# Shaping a minibinder against a YCII-related domain-containing protein

A methionine on one strand of the target, a YCII-related domain-containing protein, offered both a nonpolar side chain to pack against and a backbone available for hydrogen bonding. The site stretched from the strands around it to the face of a neighboring helix.

Target sequence: MTEYLVLLPSPEARYATATDQEKQDLHTAHTEFVQLLAERGHKMTGGAQLTPSPMARVVRGTSLDDVTLTDGPFAESAEQVAGYYLVESDDVEDLARVCGRLLATPFHPAVEIRPTVGM

Starting binder, 66 residues: SNLADEYPDPVIRELVRQFEKEVEENGPDLDLPKKYFDKLLDAGFSFFKVLLIFQKMFEVILEAKQ

The two are predicted to dock like this:
Amino acid sequence: MTEYLVLLPSPEARYATATDQEKQDLHTAHTEFVQLLAERGHKMTGGAQLTPSPMARVVRGTSLDDVTLTDGPFAESAEQVAGYYLVESDDVEDLARVCGRLLATPFHPAVEIRPTVGM
Amino acid sequence: SNLADEYPDPVIRELVRQFEKEVEENGPDLDLPKKYFDKLLDAGFSFFKVLLIFQKMFEVILEAKQ
């Protein structure tokens, strides 16, 4: 199996105005995504929901003795990474089809799938 | 059989232990992970944390049905 990072960008401003029904629909989509992964022979090995991008810290500098922190995301964007999954799979095309369950919501306009280096 | 031992949080550990006991006593049921998903959410854990536990429980059910 190859390990993939499944990256979940999201429009943070749009999520801030989400109704309770829209949040429930999003939760249902993620629950069904996880079930589909397992049923179709993919293995989720990790994941997390991230805090909003204002809580990010960007570290810049040249060494242990030259470090600067700034608040906010690395890049200013309307879409920010809201979470990720780690998934082992033998069939990336089917993994992409399973990600379609997340695309059926207004909060995941795209999903990025990228193999990790340990392949 | 010992999924509960992976969780240091005592509330999570007890709920996962109850899930495992139900599987052992009543057999694997595809609806059982959802029951404990709801209990974990009701206990106040975040959605994504509970989702990862749900995934592990669902894998236990699928393996037990094979």

All structures and outcomes here were computed, and none was confirmed by experiment. Each variant was built on the best design so far, called the reference, and compared with it.

## Helix 3 and the target helix

The first replacement was F58R, on binder helix 3, where the phenylalanine lay against target Q35, A38 and E39. This variant was predicted to engage the target less strongly than the reference did. It had no reliable placement, so the cause was uncertain, but arginine may have covered the small, nonpolar A38 less well than a ring.

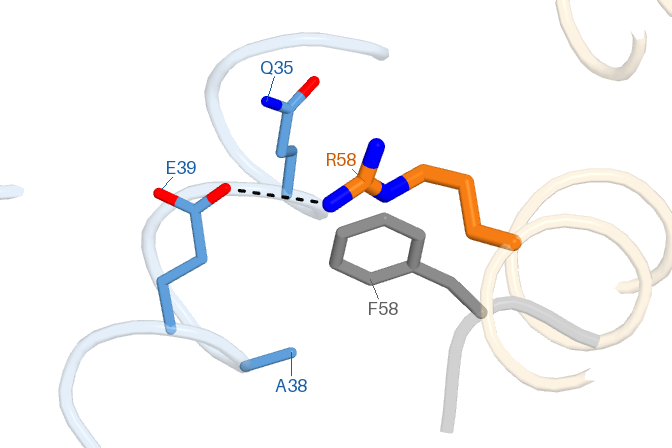
Binder F58R, with the old side chain in gray, the new one in orange, and target Q35, A38 and E39 in blue. In every panel, a dashed line is a polar contact in that particular model; a bond that most other predictions lack is treated as absent in the text.

Next came F37Q with L51R. Binder F37, on helix 2, grazed target T31, while L51, on helix 3, rested on target H30, V34 and Y85. Computationally, the pair bound unfavorably compared with the reference. No dependable complex emerged. Burying a charge at position 51 was a plausible cost, though neither replacement was tested alone.

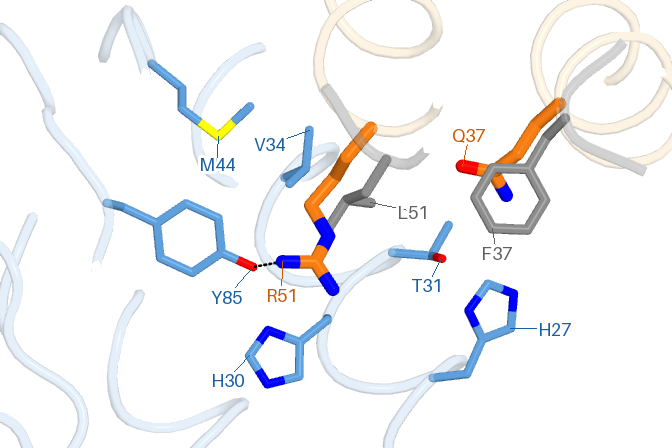
Binder F37Q and L51R near target H27, H30, T31, V34, M44 and Y85.

L51E changed only that leucine, putting an acid opposite target H30, V34 and Y85. Of the two designs, the reference was the better predicted binder. The variant's contacts were unresolved, but a carboxylate would probably have shed water here with little in return.

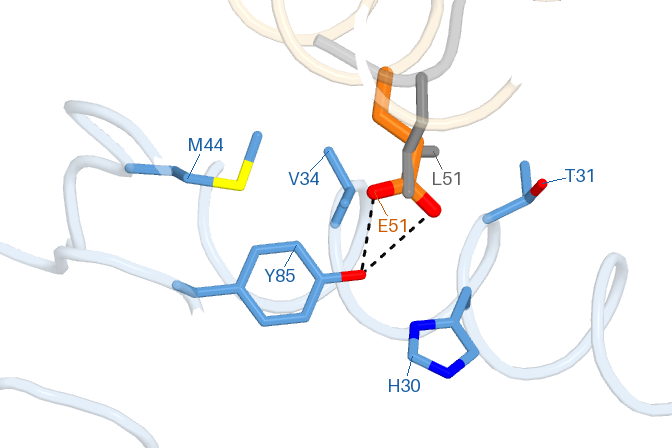
Binder L51E beside target H30, T31, V34, M44 and Y85.

F37N and F54N exchanged two rings for small amides. Binder F37 skimmed target T31, and F54, on helix 3, covered target T31, V34 and Q35. The variant engaged the target less strongly in the prediction than the reference did. Its position was uncertain, and lost nonpolar surface at either site could have contributed.

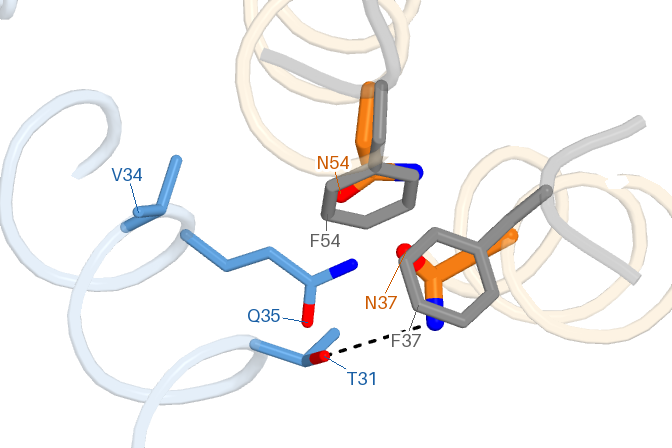
Binder F37N and F54N with target T31, V34 and Q35.

## Helix 1 and the center of helix 3

V11E altered a residue on binder helix 1 that had no lasting contact with the target. Computationally, this variant bound comparably to the reference, and it was not kept. The glutamate also stayed clear of the target, which likely explained the tie, although binder F48 traded target G47 for H30.

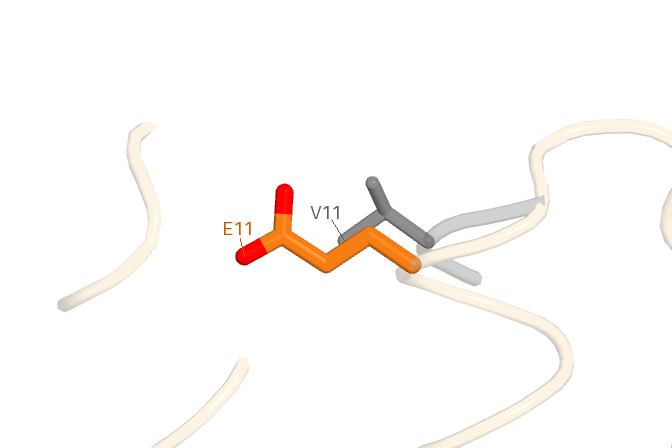
Binder V11E, with no target residue near enough to be drawn.

L51M offered target H30, V34 and Y85 a longer, more flexible side chain in place of leucine. Between reference and variant, the prediction favored the reference. No trustworthy arrangement was found. Since methionine is also nonpolar, the result suggested that shape mattered too.

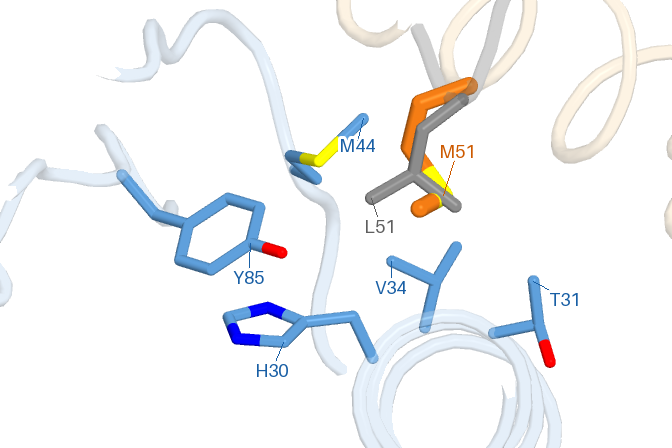
Binder L51M among target H30, T31, V34, M44 and Y85.

L51H presented a polar ring to the same three target residues. This variant was expected to engage less strongly than the reference. Its contacts could not be assigned, but a flat ring needing hydrogen-bond partners seemed a poor substitute for leucine.

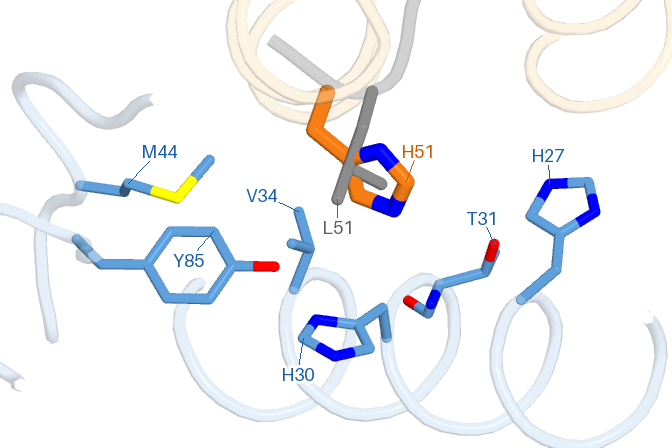
Binder L51H near target H27, H30, T31, V34, M44 and Y85.

L51I changed that leucine to its isomer and came with E59Q, whose original glutamate on helix 3 brushed target K43 and M44. In the computation, the pair bound about as well as the reference, which stayed unchanged. I51 retained target H30, V34 and Y85 and added T31, while Q59 made no steady contact. Binder K34 settled on target T31, binder F37 and L41 reached target H27, and binder F48 left target G47. A branched aliphatic side chain apparently suited position 51.

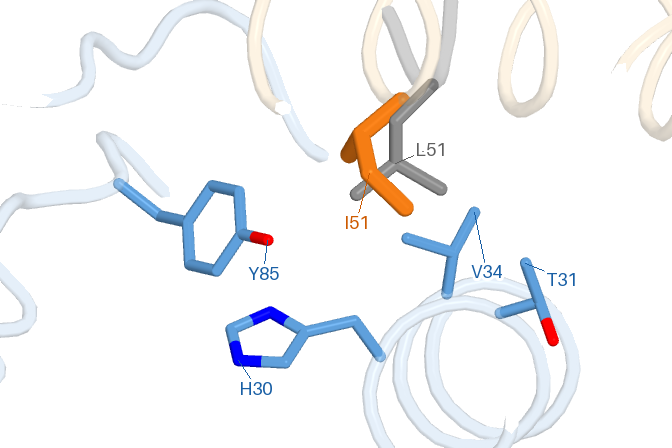
Binder L51I against target H30, T31, V34 and Y85.

## The target's threonine and histidines

F37E put a carboxylate where the binder's ring had only just reached target T31. Of the two designs, the variant was by far the better predicted binder, and it became the reference. E37 packed against T31 and hydrogen-bonded to it, probably giving the threonine a polar partner that phenylalanine could not supply. The earlier amides at position 37 had come with other replacements, so whether the charge was necessary remained open.

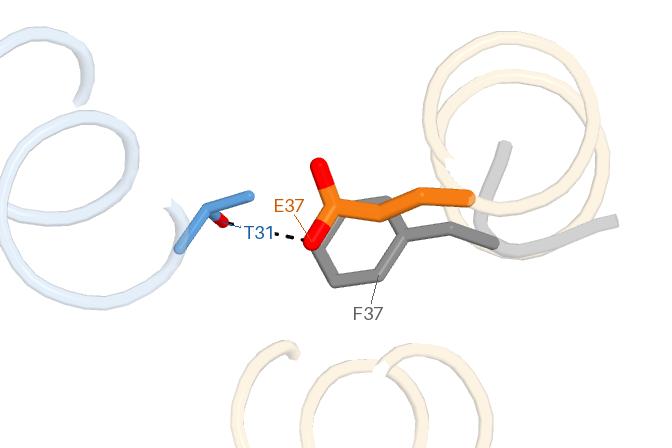
Binder F37E next to target T31.

With E37 in place, F47M replaced the helix 3 ring that lay on target H27 and H30. The variant was predicted to engage far less strongly than the reference. It adopted no convincing position, perhaps because a flexible chain could not reproduce the broad contact of a ring with histidines.

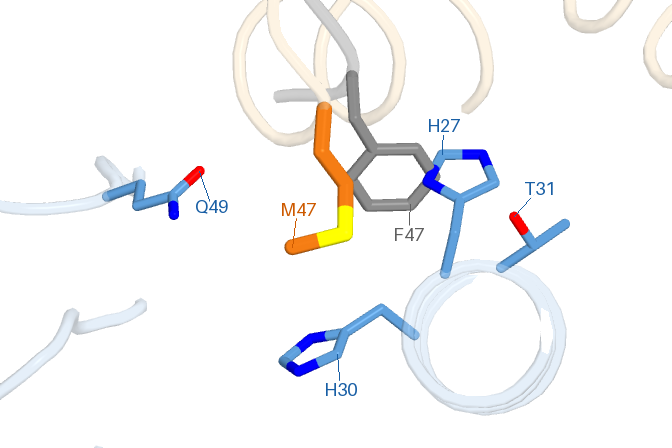
Binder F47M with target H27, H30, T31 and Q49.

F47I and F48V replaced adjacent binder rings, the first touching target H27 and H30, the second target G47, A48, Q49 and Y85. Computationally, this binder compared very unfavorably with the reference. I47 lost target H30 and V48 lost target Y85, although binder L52 picked up target M44 and G46. The smaller side chains seemed to lack reach, but their effects could not be separated.

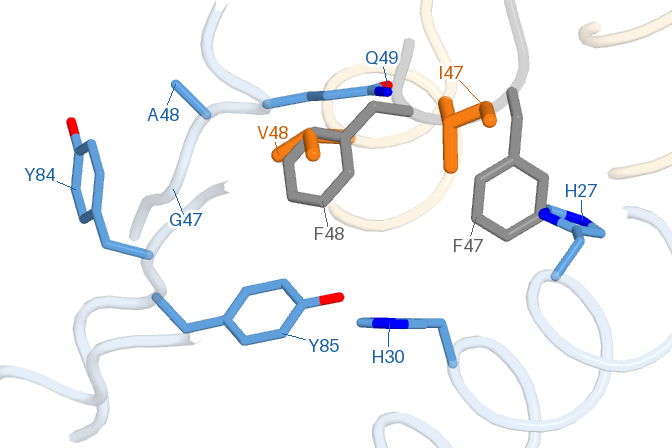
Binder F47I and F48V near target H27, H30, G47, A48, Q49, Y84 and Y85.

## Where the target's strands meet its helix

F48Y added a hydroxyl to the ring on target G47, A48, Q49 and Y85, while L51F enlarged the leucine, which now touched target H30, T31, V34 and Y85. The better predicted binder was the reference, by a wide margin. The variant could not be placed with confidence. Crowding at either position was a possible cause.

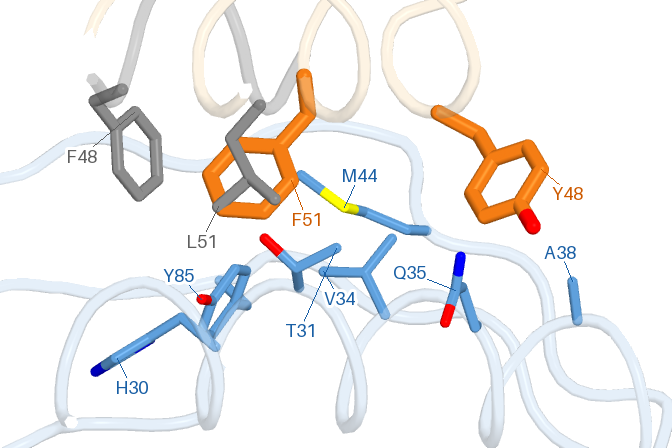
Binder F48Y and L51F with target H30, T31, V34, Q35, A38, M44 and Y85.

Q55Y replaced a helix 3 glutamine that leaned on target V34 and M44. The variant was predicted to engage more strongly than the reference, so Y55 was carried forward with E37. The tyrosine kept both contacts, added target A38 and K43, and hydrogen-bonded to the backbone of target M44, a residue that binder L52 now also touched. A ring with a polar tip likely suited this junction of nonpolar side chains and accessible backbone.

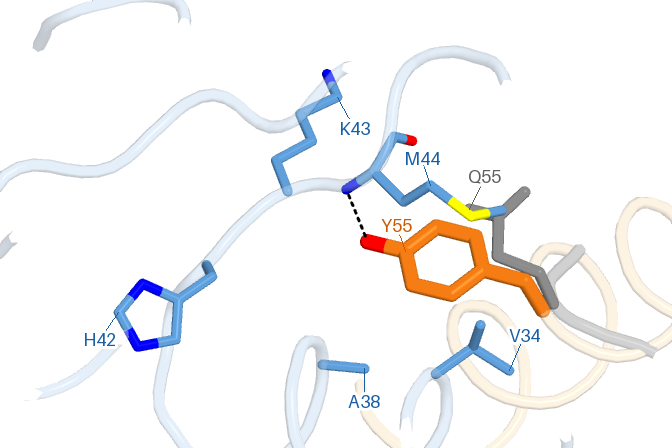
Binder Q55Y beside target V34, A38, H42, K43 and M44.

F47M was then tried on this new reference, again removing the ring from target H27 and H30. Its computed binding compared unfavorably with that of the reference. M47 held only H27. Binder E37 gained a hydrogen bond to target H27, and binder L41 and F48 reached target H27 and L8, respectively, but binder L51 lost target V34 and Y85. The ring may therefore have helped to seat helix 3.

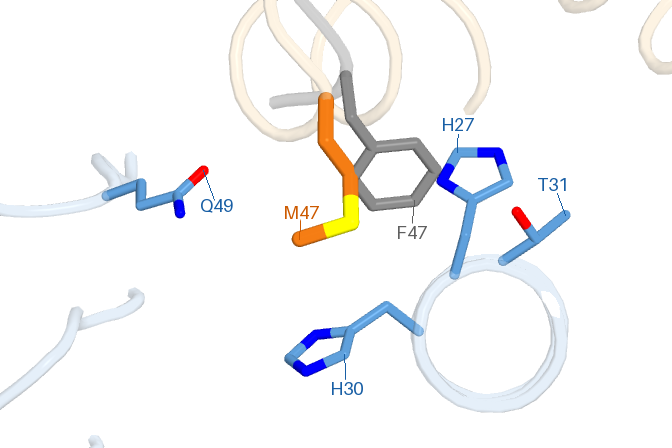
Binder F47M alongside target H27, H30, T31 and Q49.

K34Y came with F54V. Binder K34, on helix 2, lightly touched target T31, while F54 lay across target T31, V34 and Q35. Of the two designs, the variant was the better predicted binder, and both replacements were kept. Y34 packed on target T31 and Q35 and hydrogen-bonded to Q35, whereas V54 scarcely reached T31. Binder L52 gained target G46, binder Y55 gained target L37, and binder F58 exchanged target A38 and E39 for V34. The valine may have made room for the tyrosine, but neither could be credited alone.

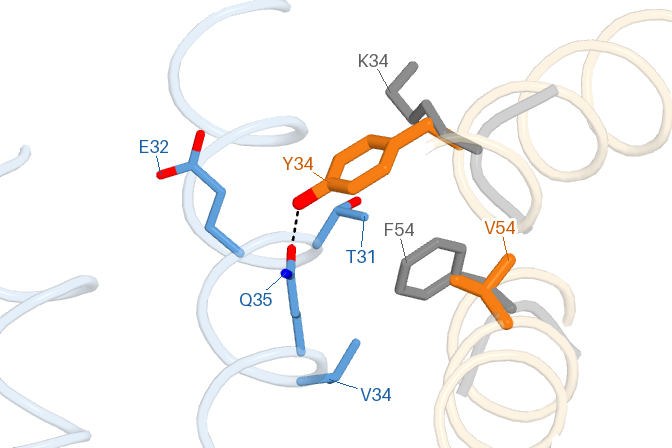
Binder K34Y and F54V near target T31, E32, V34 and Q35.

F48I was paired with L52D. Binder F48 spanned target H30, G47, A48, Q49 and Y85, and L52, also on helix 3, rested on target M44 and G46. The variant was modelled as engaging less strongly than the reference. I48 retained only target G47 and A48, and D52 hardly met M44. Either the missing ring or a short acid beside the methionine could have accounted for the loss.

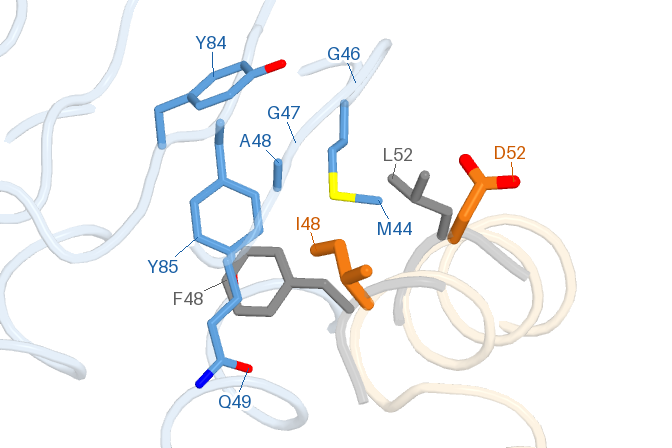
Binder F48I and L52D with target M44, G46, G47, A48, Q49, Y84 and Y85.

## The whole interface

The best design carried K34Y, F37E, F54V and Q55Y. It was predicted to bind far better than the start, with a confidently modelled interface.

Final sequence: SNLADEYPDPVIRELVRQFEKEVEENGPDLDLPYKYEDKLLDAGFSFFKVLLIVYKMFEVILEAKQ

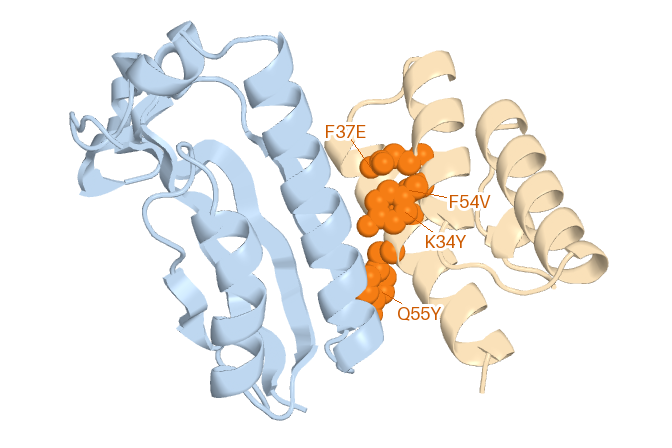
The final complex, with the target in pale blue, the binder in pale orange, and side chains that differ from the start as orange spheres.

The predictions favored a nonpolar face on binder helix 3: phenylalanine at 47 for target H27 and H30, phenylalanine at 48 for the target strands, and leucine, or perhaps isoleucine, at 51 for target V34 and Y85. Binder L52, F58 and L62 extended that face.

Around it, they favored side chains that both packed and hydrogen-bonded: glutamate at 37 for target T31, tyrosine at 55 for the backbone of target H42 and M44, and tyrosine at 34, paired with valine at 54, for target Q35. They argued against giving up the ring at 47, against arginine at 58, and against glutamate, histidine or methionine at 51. Combinations that shrank residue 48, put an acid at 52 or enlarged residue 51 were also disfavored.